Student: The target is a bacterial cupin, with this sequence: MNSIKNISELKDKSEKKSFNKPEEVREFPKGRLELINVGGVAIGRVTFQPGWKWSTSLQPIAKTKSCEAPHFQYHVAGVLMVKMDDGTEYECHPGDISLLPSGHDAWVVGDEPVVVVDFQGMYNYAKASN

The starting binder is this minibinder: SELFRMALPSFAAAAERYEREGQNPAVRRAQRQLFESDQFARLFELVSRRVERLVRRNPDDPELRRFLRAMRKLRRQREEMLREQ

Here is the predicted structure of the unmutated complex.
Amino acid sequence: MNSIKNISELKDKSEKKSFNKPEEVREFPKGRLELINVGGVAIGRVTFQPGWKWSTSLQPIAKTKSCEAPHFQYHVAGVLMVKMDDGTEYECHPGDISLLPSGHDAWVVGDEPVVVVDFQGMYNYAKASN
Amino acid sequence: SELFRMALPSFAAAAERYEREGQNPAVRRAQRQLFESDQFARLFELVSRRVERLVRRNPDDPELRRFLRAMRKLRRQREEMLREQ
């Protein structure tokens, strides 16, 4: 892992960005999405508070039956339950990596906030579909 | 950086899951949606370039070689899947 910190060799072609200085923030009930753009790629860190559920918080905004955004996520904190449209359920814990197709609901389990980093892009996440 | 420390194991896990569970329709659908994403293609290339450079600088690091093999596996999986359609 220490050799991975040799980022300076790529500095000419890459950008140094931090979620502590996001380029865009989207707030929604019980949740917050922070977006950065690295090399033309929009990467998101999302925080969901206890009680957050996609079908109560974001469905009124997205106006779809379930979340249509596929996700490729690294789970940083908290426990997230995911229920796919076919009924399959996944419980995701810190350190887990999830690859989810479109068509799911999700909610925070317990009293700790969920933090995930999404690599597939949340550019349209939590936006009204007009 | 912290971002790449999360990204490298995530890419390795994706290759491993498809290899292990690629006959499962939900896994295949998730993988196809990932592989068809322009954002994934761009991120994949950024991460691949970093891993290749790090391996050249640290040729005996087994963890970096594991990530390089995973990235190459993911590239083959993507090429095969996109060719089928």

Tutor: All the structures and outcomes we discuss are computed predictions of binding, and none comes from a laboratory measurement.

Student: How does Met6Ala/Arg42Gln/Arg50Gln do?

Tutor: It underperforms the starting design in silico by a wide margin, with no reliable binding pose. The binder's Met6, in helix 1, originally packs against the target's Tyr74 and Val117. In helix 3, its Arg50 rests on target Leu10, while Arg42 only grazes target Gly40 and Val41. Alanine may leave a hydrophobic gap, and the glutamines remove positive charge, but no one mutation can be singled out. The starting design remains our baseline.

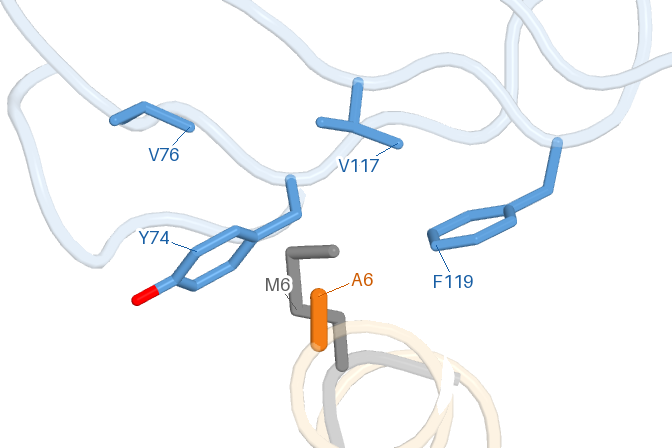
Met6Ala beside target Tyr74, Val76, Val117 and Phe119, with the old side chain gray, the new one orange and target residues blue. Throughout, dashed lines are the polar contacts of just the one model drawn; the text counts only contacts that most of the models share.

Student: What about Ser10Asp, in helix 1?

Tutor: It heavily underperforms the baseline in silico, and no convincing complex forms. The binder's serine sits against the target's Phe72, Ile97 and Phe119. Aspartate would probably have to shed water there without finding a partner for its charge, which is costly.

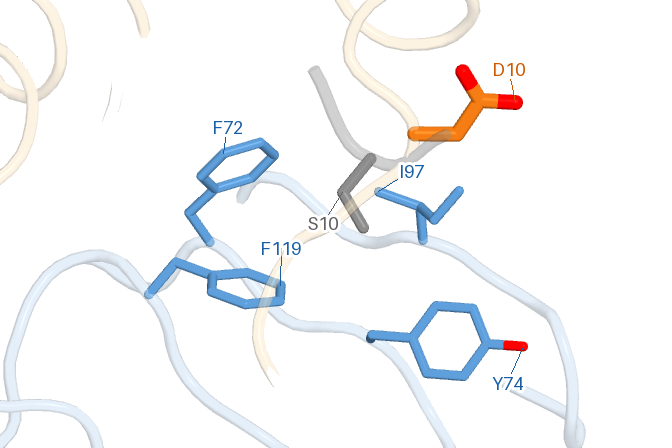
Ser10Asp, laid onto the earlier design's pose, with target Phe72, Tyr74, Ile97 and Phe119.

Student: And Gln39Ile, in helix 3?

Tutor: This design underperforms severely in silico, leaving the pose uncertain. The binder's Gln39 packs on target Val41, Ala42 and Gln120, and hydrogen-bonds to the backbone of target Ala42 and Phe119. An isoleucine side chain cannot make such bonds, so it would likely cover those backbone groups while leaving them unsatisfied.

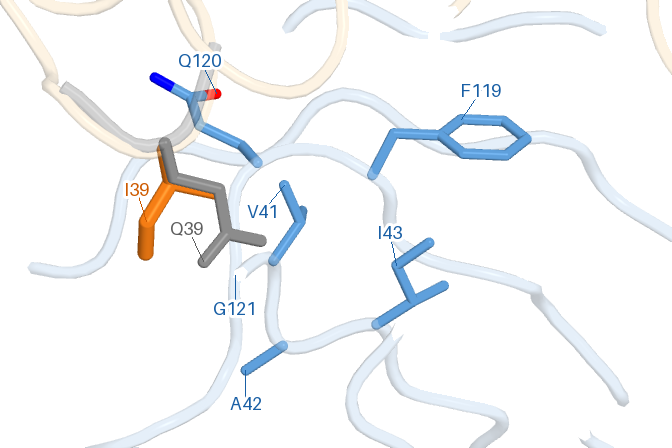
Gln39Ile, laid onto the earlier design's pose, with target Val41, Ala42, Ile43, Phe119, Gln120 and Gly121.

Student: What does Gln39Asn do?

Tutor: It outperforms the baseline in silico and takes its place. Asparagine keeps the hydrogen bonds to the target backbone at Ala42 and Phe119 and still packs on Ala42 and Gln120, though it gives up Val41. It offers the same amide on a chain one carbon shorter, so it may fit the gap better or lose less freedom of movement on binding.

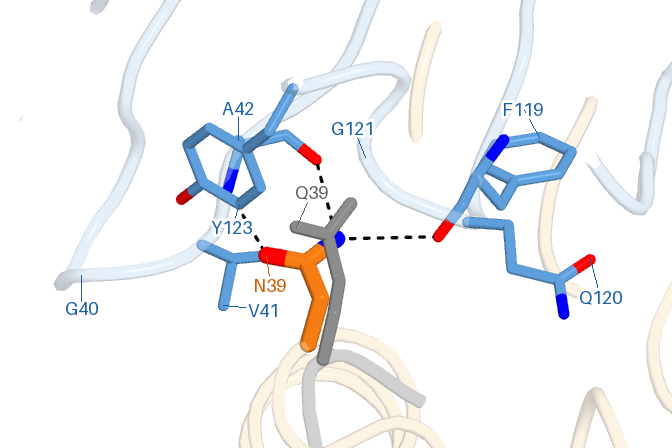
Gln39Asn with target Gly40, Val41, Ala42, Phe119, Gln120, Gly121 and Tyr123.

Student: How does Gln33Glu, in helix 2, compare?

Tutor: In silico, it underperforms the new baseline. Like glutamine, the glutamate packs on target Pro70 and Pro101, hydrogen-bonds to Ser102 and its backbone, and bonds through its own backbone to Gln120. Elsewhere, binder Leu46 gains contact with target Leu10, while binder Asn39 loses its bond to the target's Phe119 backbone. That loss may matter, but the contacts at position 33 do not explain the drop.

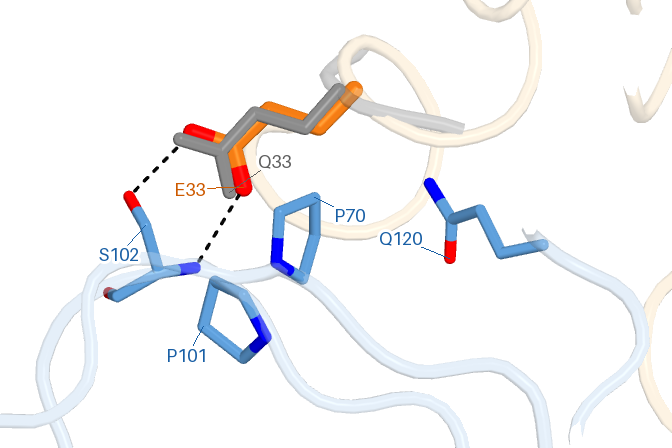
Gln33Glu with target Pro70, Pro101, Ser102 and Gln120.

Student: What happens with Arg17Leu, in helix 1?

Tutor: It roughly matches the baseline in silico. The binder's arginine hydrogen-bonds to the backbone of target Leu99, whereas leucine packs against that residue. A polar contact seems to be traded for a hydrophobic one of similar value, and Arg17 stays.

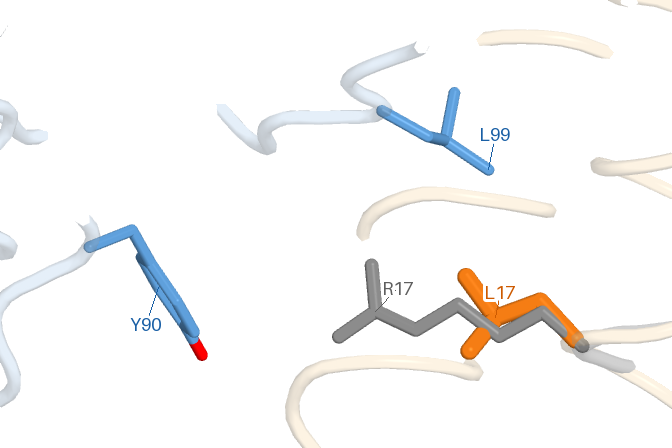
Arg17Leu with target Tyr90 and Leu99.

Student: And Ala30Phe, in helix 2?

Tutor: It underperforms by a long way in silico, without a dependable pose. The binder's Ala30 nestles against target Leu99, Leu100 and Pro101. A hydrophobic patch can look like a good home for phenylalanine, but where a methyl group already touches the target, a ring probably has no room.

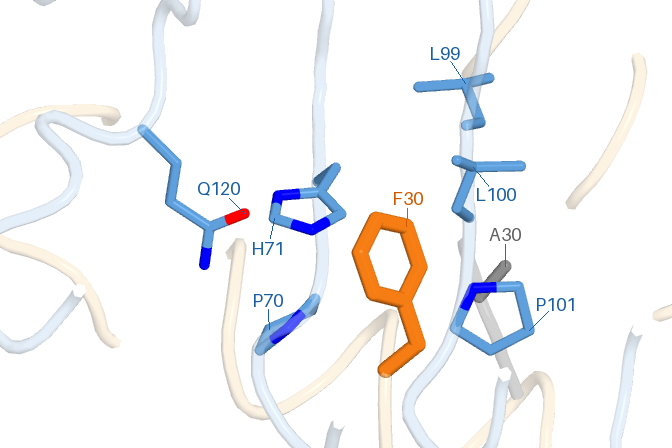
Ala30Phe with target Pro70, His71, Leu99, Leu100, Pro101 and Gln120.

Student: How about Leu43Val, in helix 3?

Tutor: The design underperforms the baseline in silico. The binder's leucine reaches target Val41 and Phe119, but the shorter valine reaches only Val41. Binder Arg42 now packs on Val41 too, while binder Asn39 loses its bond to the Phe119 backbone. Leucine's length appears to help hold this helix against target Phe119.

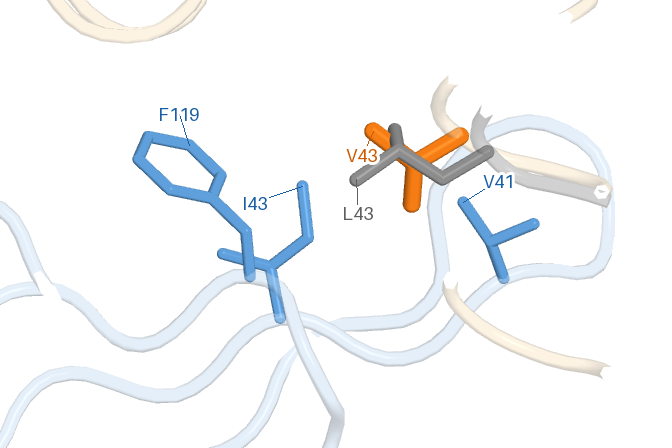
Leu43Val with target Val41, Ile43 and Phe119.

Student: What does Ser10Met give?

Tutor: It comes out about level in silico, so serine stays. Methionine keeps the contacts with target Phe72, Ile97 and Phe119 and adds Gln73 and Tyr74. Binder Arg5, Met6 and Leu54 pick up target Ile4, Phe119 and Leu10, respectively, but binder Ala7 loses Phe119 and Ala14 loses Phe72. The gains and losses may cancel. Since a larger, flexible residue is tolerated, aspartate's trouble here was probably charge more than size.

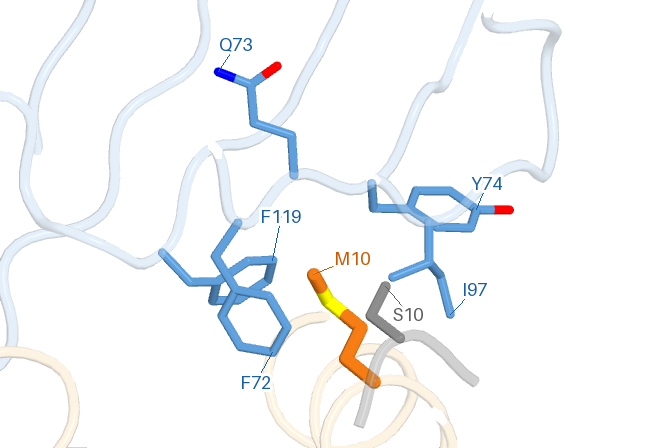
Ser10Met with target Phe72, Gln73, Tyr74, Ile97 and Phe119.

Student: And Ala26Gln, in helix 2?

Tutor: This one outperforms the baseline in silico and is carried forward. The binder's alanine only brushes target Pro101, whereas glutamine reaches out to hydrogen-bond with Asp86, in a target loop. An amide is a good donor for a carboxylate, and this new contact at the edge of the interface plausibly accounts for the gain.

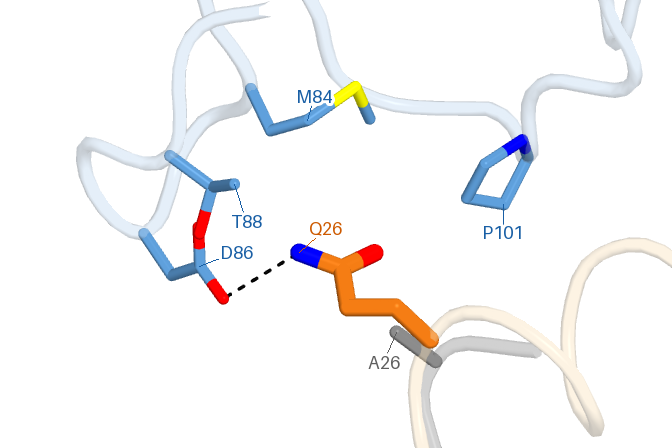
Ala26Gln with target Met84, Asp86, Thr88 and Pro101.

Student: How does Gln23Lys fare?

Tutor: It neither outperforms nor underperforms in silico. Position 23 lies in a binder loop, where neither side chain makes lasting contact with the target. Binder Asn39 gains a hydrogen bond to target Tyr123, with no evident benefit, and the mutation is not kept.

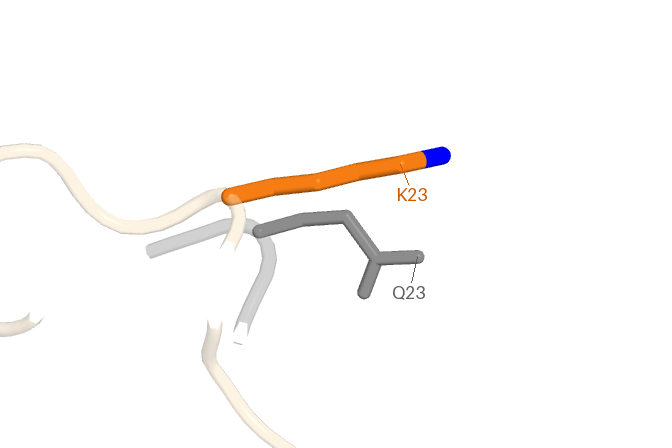
Gln23Lys, with no target residue close enough to be drawn.

Student: What about Ala30Gly/Gln33Ser/Phe40Tyr?

Tutor: The combination greatly underperforms in silico and yields no trustworthy pose. Glycine removes the binder's methyl group from target Leu99, Leu100 and Pro101, and tends to loosen a helix. Serine may be too short to reach target Ser102 as Gln33 does. In helix 3, tyrosine adds a hydroxyl to a ring that packs on target Phe72. Any of these could hurt, and this design cannot separate them.

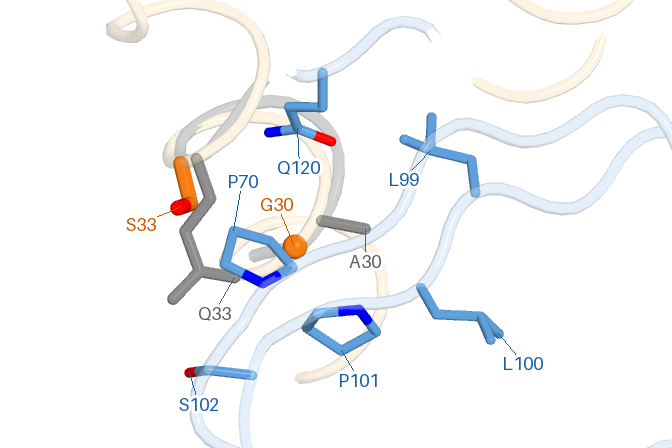
Gln33Ser and Ala30Gly, laid onto the earlier design's pose, with target Pro70, Leu99, Leu100, Pro101, Ser102 and Gln120.

Student: And Asp61Asn, in the loop before helix 4?

Tutor: Performance in silico is essentially unchanged. The binder's Asp61 has no steady target contact in this baseline, and asparagine just skims target Ser3. A salt bridge appears between binder Arg53 and target Asp12, but brings no clear advantage. The charge at 61 seems to matter little, and aspartate stays.

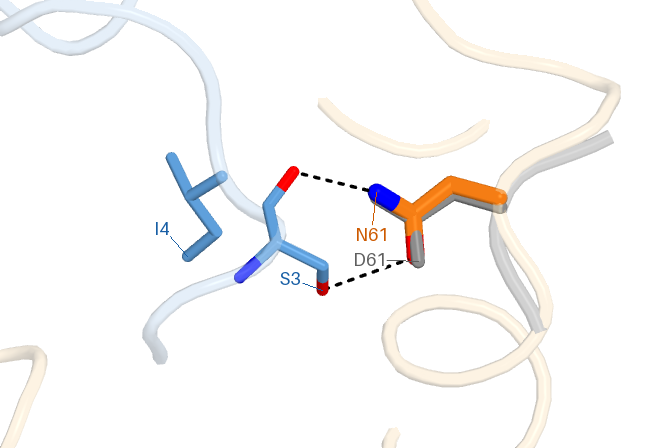
Asp61Asn, with the old binder laid onto the new pose, beside target Ser3 and Ile4.

Student: How does Pro9Glu/Arg29Lys/Gln33Glu do?

Tutor: It outperforms the baseline in silico, and all three mutations are kept. In helix 1, binder Pro9 lightly touches target Ile97, and glutamate lightly touches both Ile97 and Tyr74. In helix 2, Lys29 preserves arginine's packing on target Pro101 and its hydrogen bonds to Ser102, and now packs on Ser102 as well. Glu33 keeps glutamine's hydrogen bonds and its packing on target Pro70, but loses Pro101. Binder Leu3 and Met6 also gain target Phe119, and binder Gln26 packs on Asp86.

Student: But Gln33Glu underperformed by itself. What is different?

Tutor: Its surroundings have changed. Lys29, a helical turn away, might accommodate the glutamate better than arginine does. Alternatively, removing proline may steady helix 1 enough to outweigh a cost at 33. Both are inferences, and the credit belongs to the set.

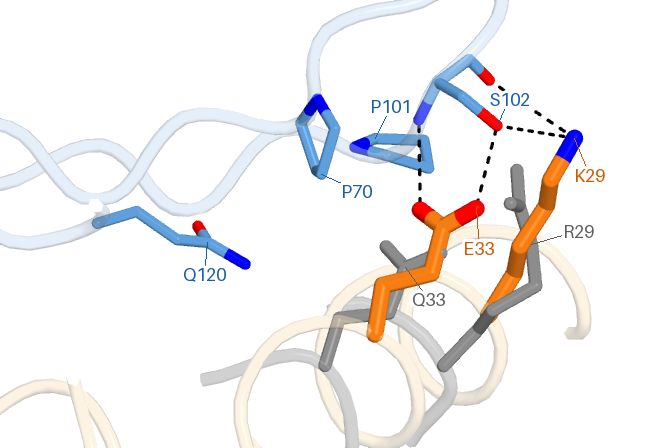
Gln33Glu and Arg29Lys with target Pro70, Pro101, Ser102 and Gln120.

Student: What comes of Leu54Ala/Asn58Gln/Glu63Met?

Tutor: It ties with the new baseline in silico, more or less, and is not adopted. Alanine, in helix 3, gives up binder Leu54's packing on target Ile7. Loop position 58 has no steady target contact either way, and methionine, in helix 4, loses Glu63's faint touch on target Met1 and Ile4. These contacts near the target's N-terminus appear to contribute little.

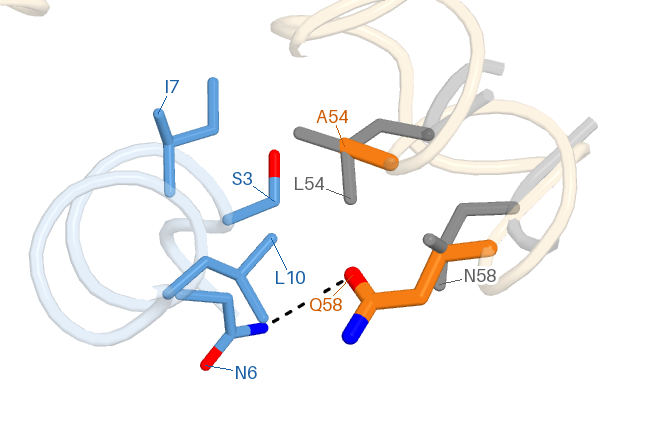
Leu54Ala and Asn58Gln with target Ser3, Asn6, Ile7 and Leu10.

Student: And Asp60Gly?

Tutor: There is no real difference in silico. Neither residue engages the target steadily from this binder loop, so removing the side chain probably costs the interface nothing. Asp60 remains.

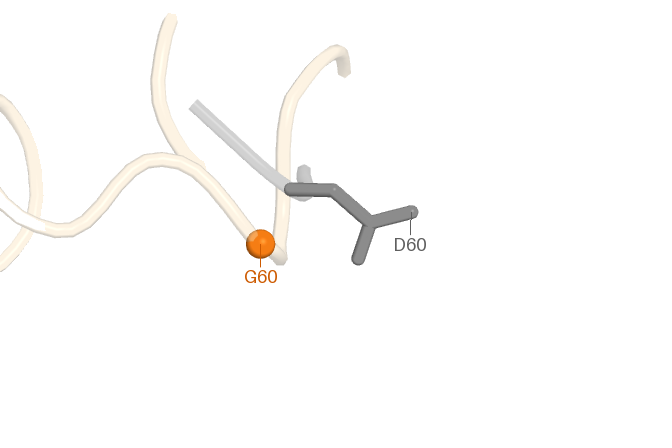
Asp60Gly, with no target residue near enough to be drawn.

Student: What does Gln23Lys do on the current baseline?

Tutor: Again the design holds about even in silico, and glutamine stays. Neither residue settles against the target. Binder Arg53 comes close to the like-charged target Lys13, without an apparent penalty.

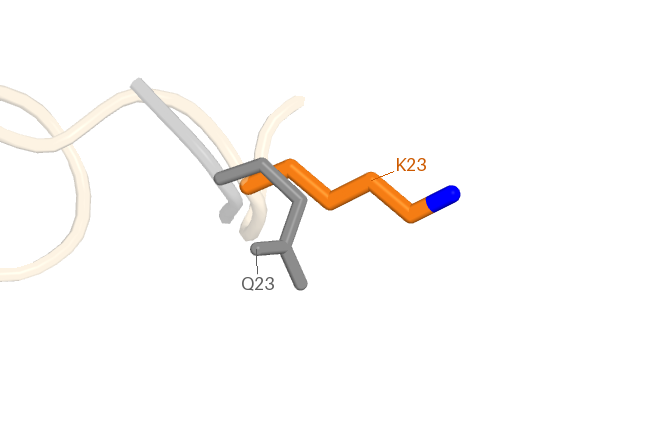
Gln23Lys on the current baseline, with no target residue close enough to be drawn.

Student: How about Val51Leu, in helix 3?

Tutor: In silico it is on a par with the baseline, and valine is retained. Neither side chain makes persistent contact with the target, so the extra carbon presumably adds nothing to the interface.

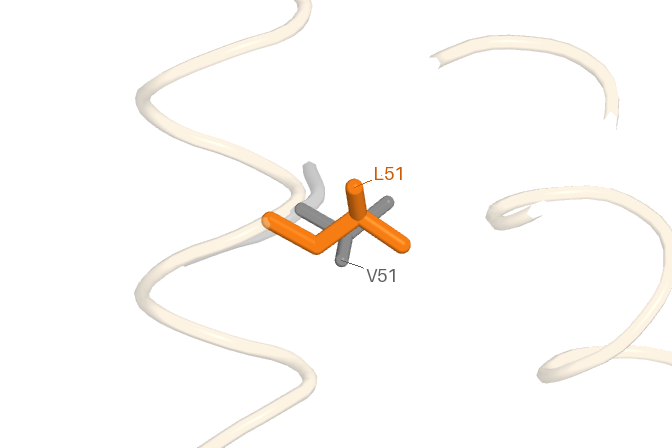
Val51Leu, with no target residue near enough to be drawn.

Student: Which design is best overall?

Tutor: The one carrying Pro9Glu/Ala26Gln/Arg29Lys/Gln33Glu/Gln39Asn. It far outperforms the starting design in silico, and its interface is predicted with confidence. Its sequence is: SELFRMALESFAAAAERYEREGQNPQVRKAQRELFESDNFARLFELVSRRVERLVRRNPDDPELRRFLRAMRKLRRQREEMLREQ

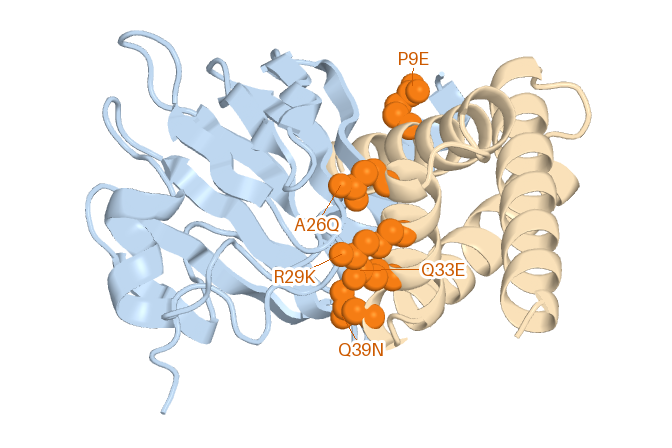
The whole final complex, with the target pale blue, the binder pale orange and the side chains that differ from the start shown as orange spheres.

Student: So what does this target want from a binder?

Tutor: The predictions favor uncharged, mostly hydrophobic side chains over the target's Phe72, Tyr74, Ile97, Val117 and Phe119. Binder positions 3, 6, 7, 10, 11, 13, 14 and 34 cover that surface, with serine or methionine acceptable at 10. Leucine at 43 spans target Val41 and Phe119, and a small alanine at 30 fits against target Leu99 to Pro101.

Around that core, they favor well-placed polar groups: asparagine at 39 for the target backbone at Ala42 and Phe119, glutamine at 26 beside target Asp86, and hydrogen-bonding side chains at 29 and 33 for target Ser102. Glutamate at 33 is favored only in the design that also has Glu9 and Lys29. The changes at binder positions 17, 23, 51, 60 and 61 make little predicted difference.

The predictions argue against a negative charge at 10, a bulky ring at 30, shortening the leucine at 43, and swapping the amide at 39 for a hydrophobic side chain.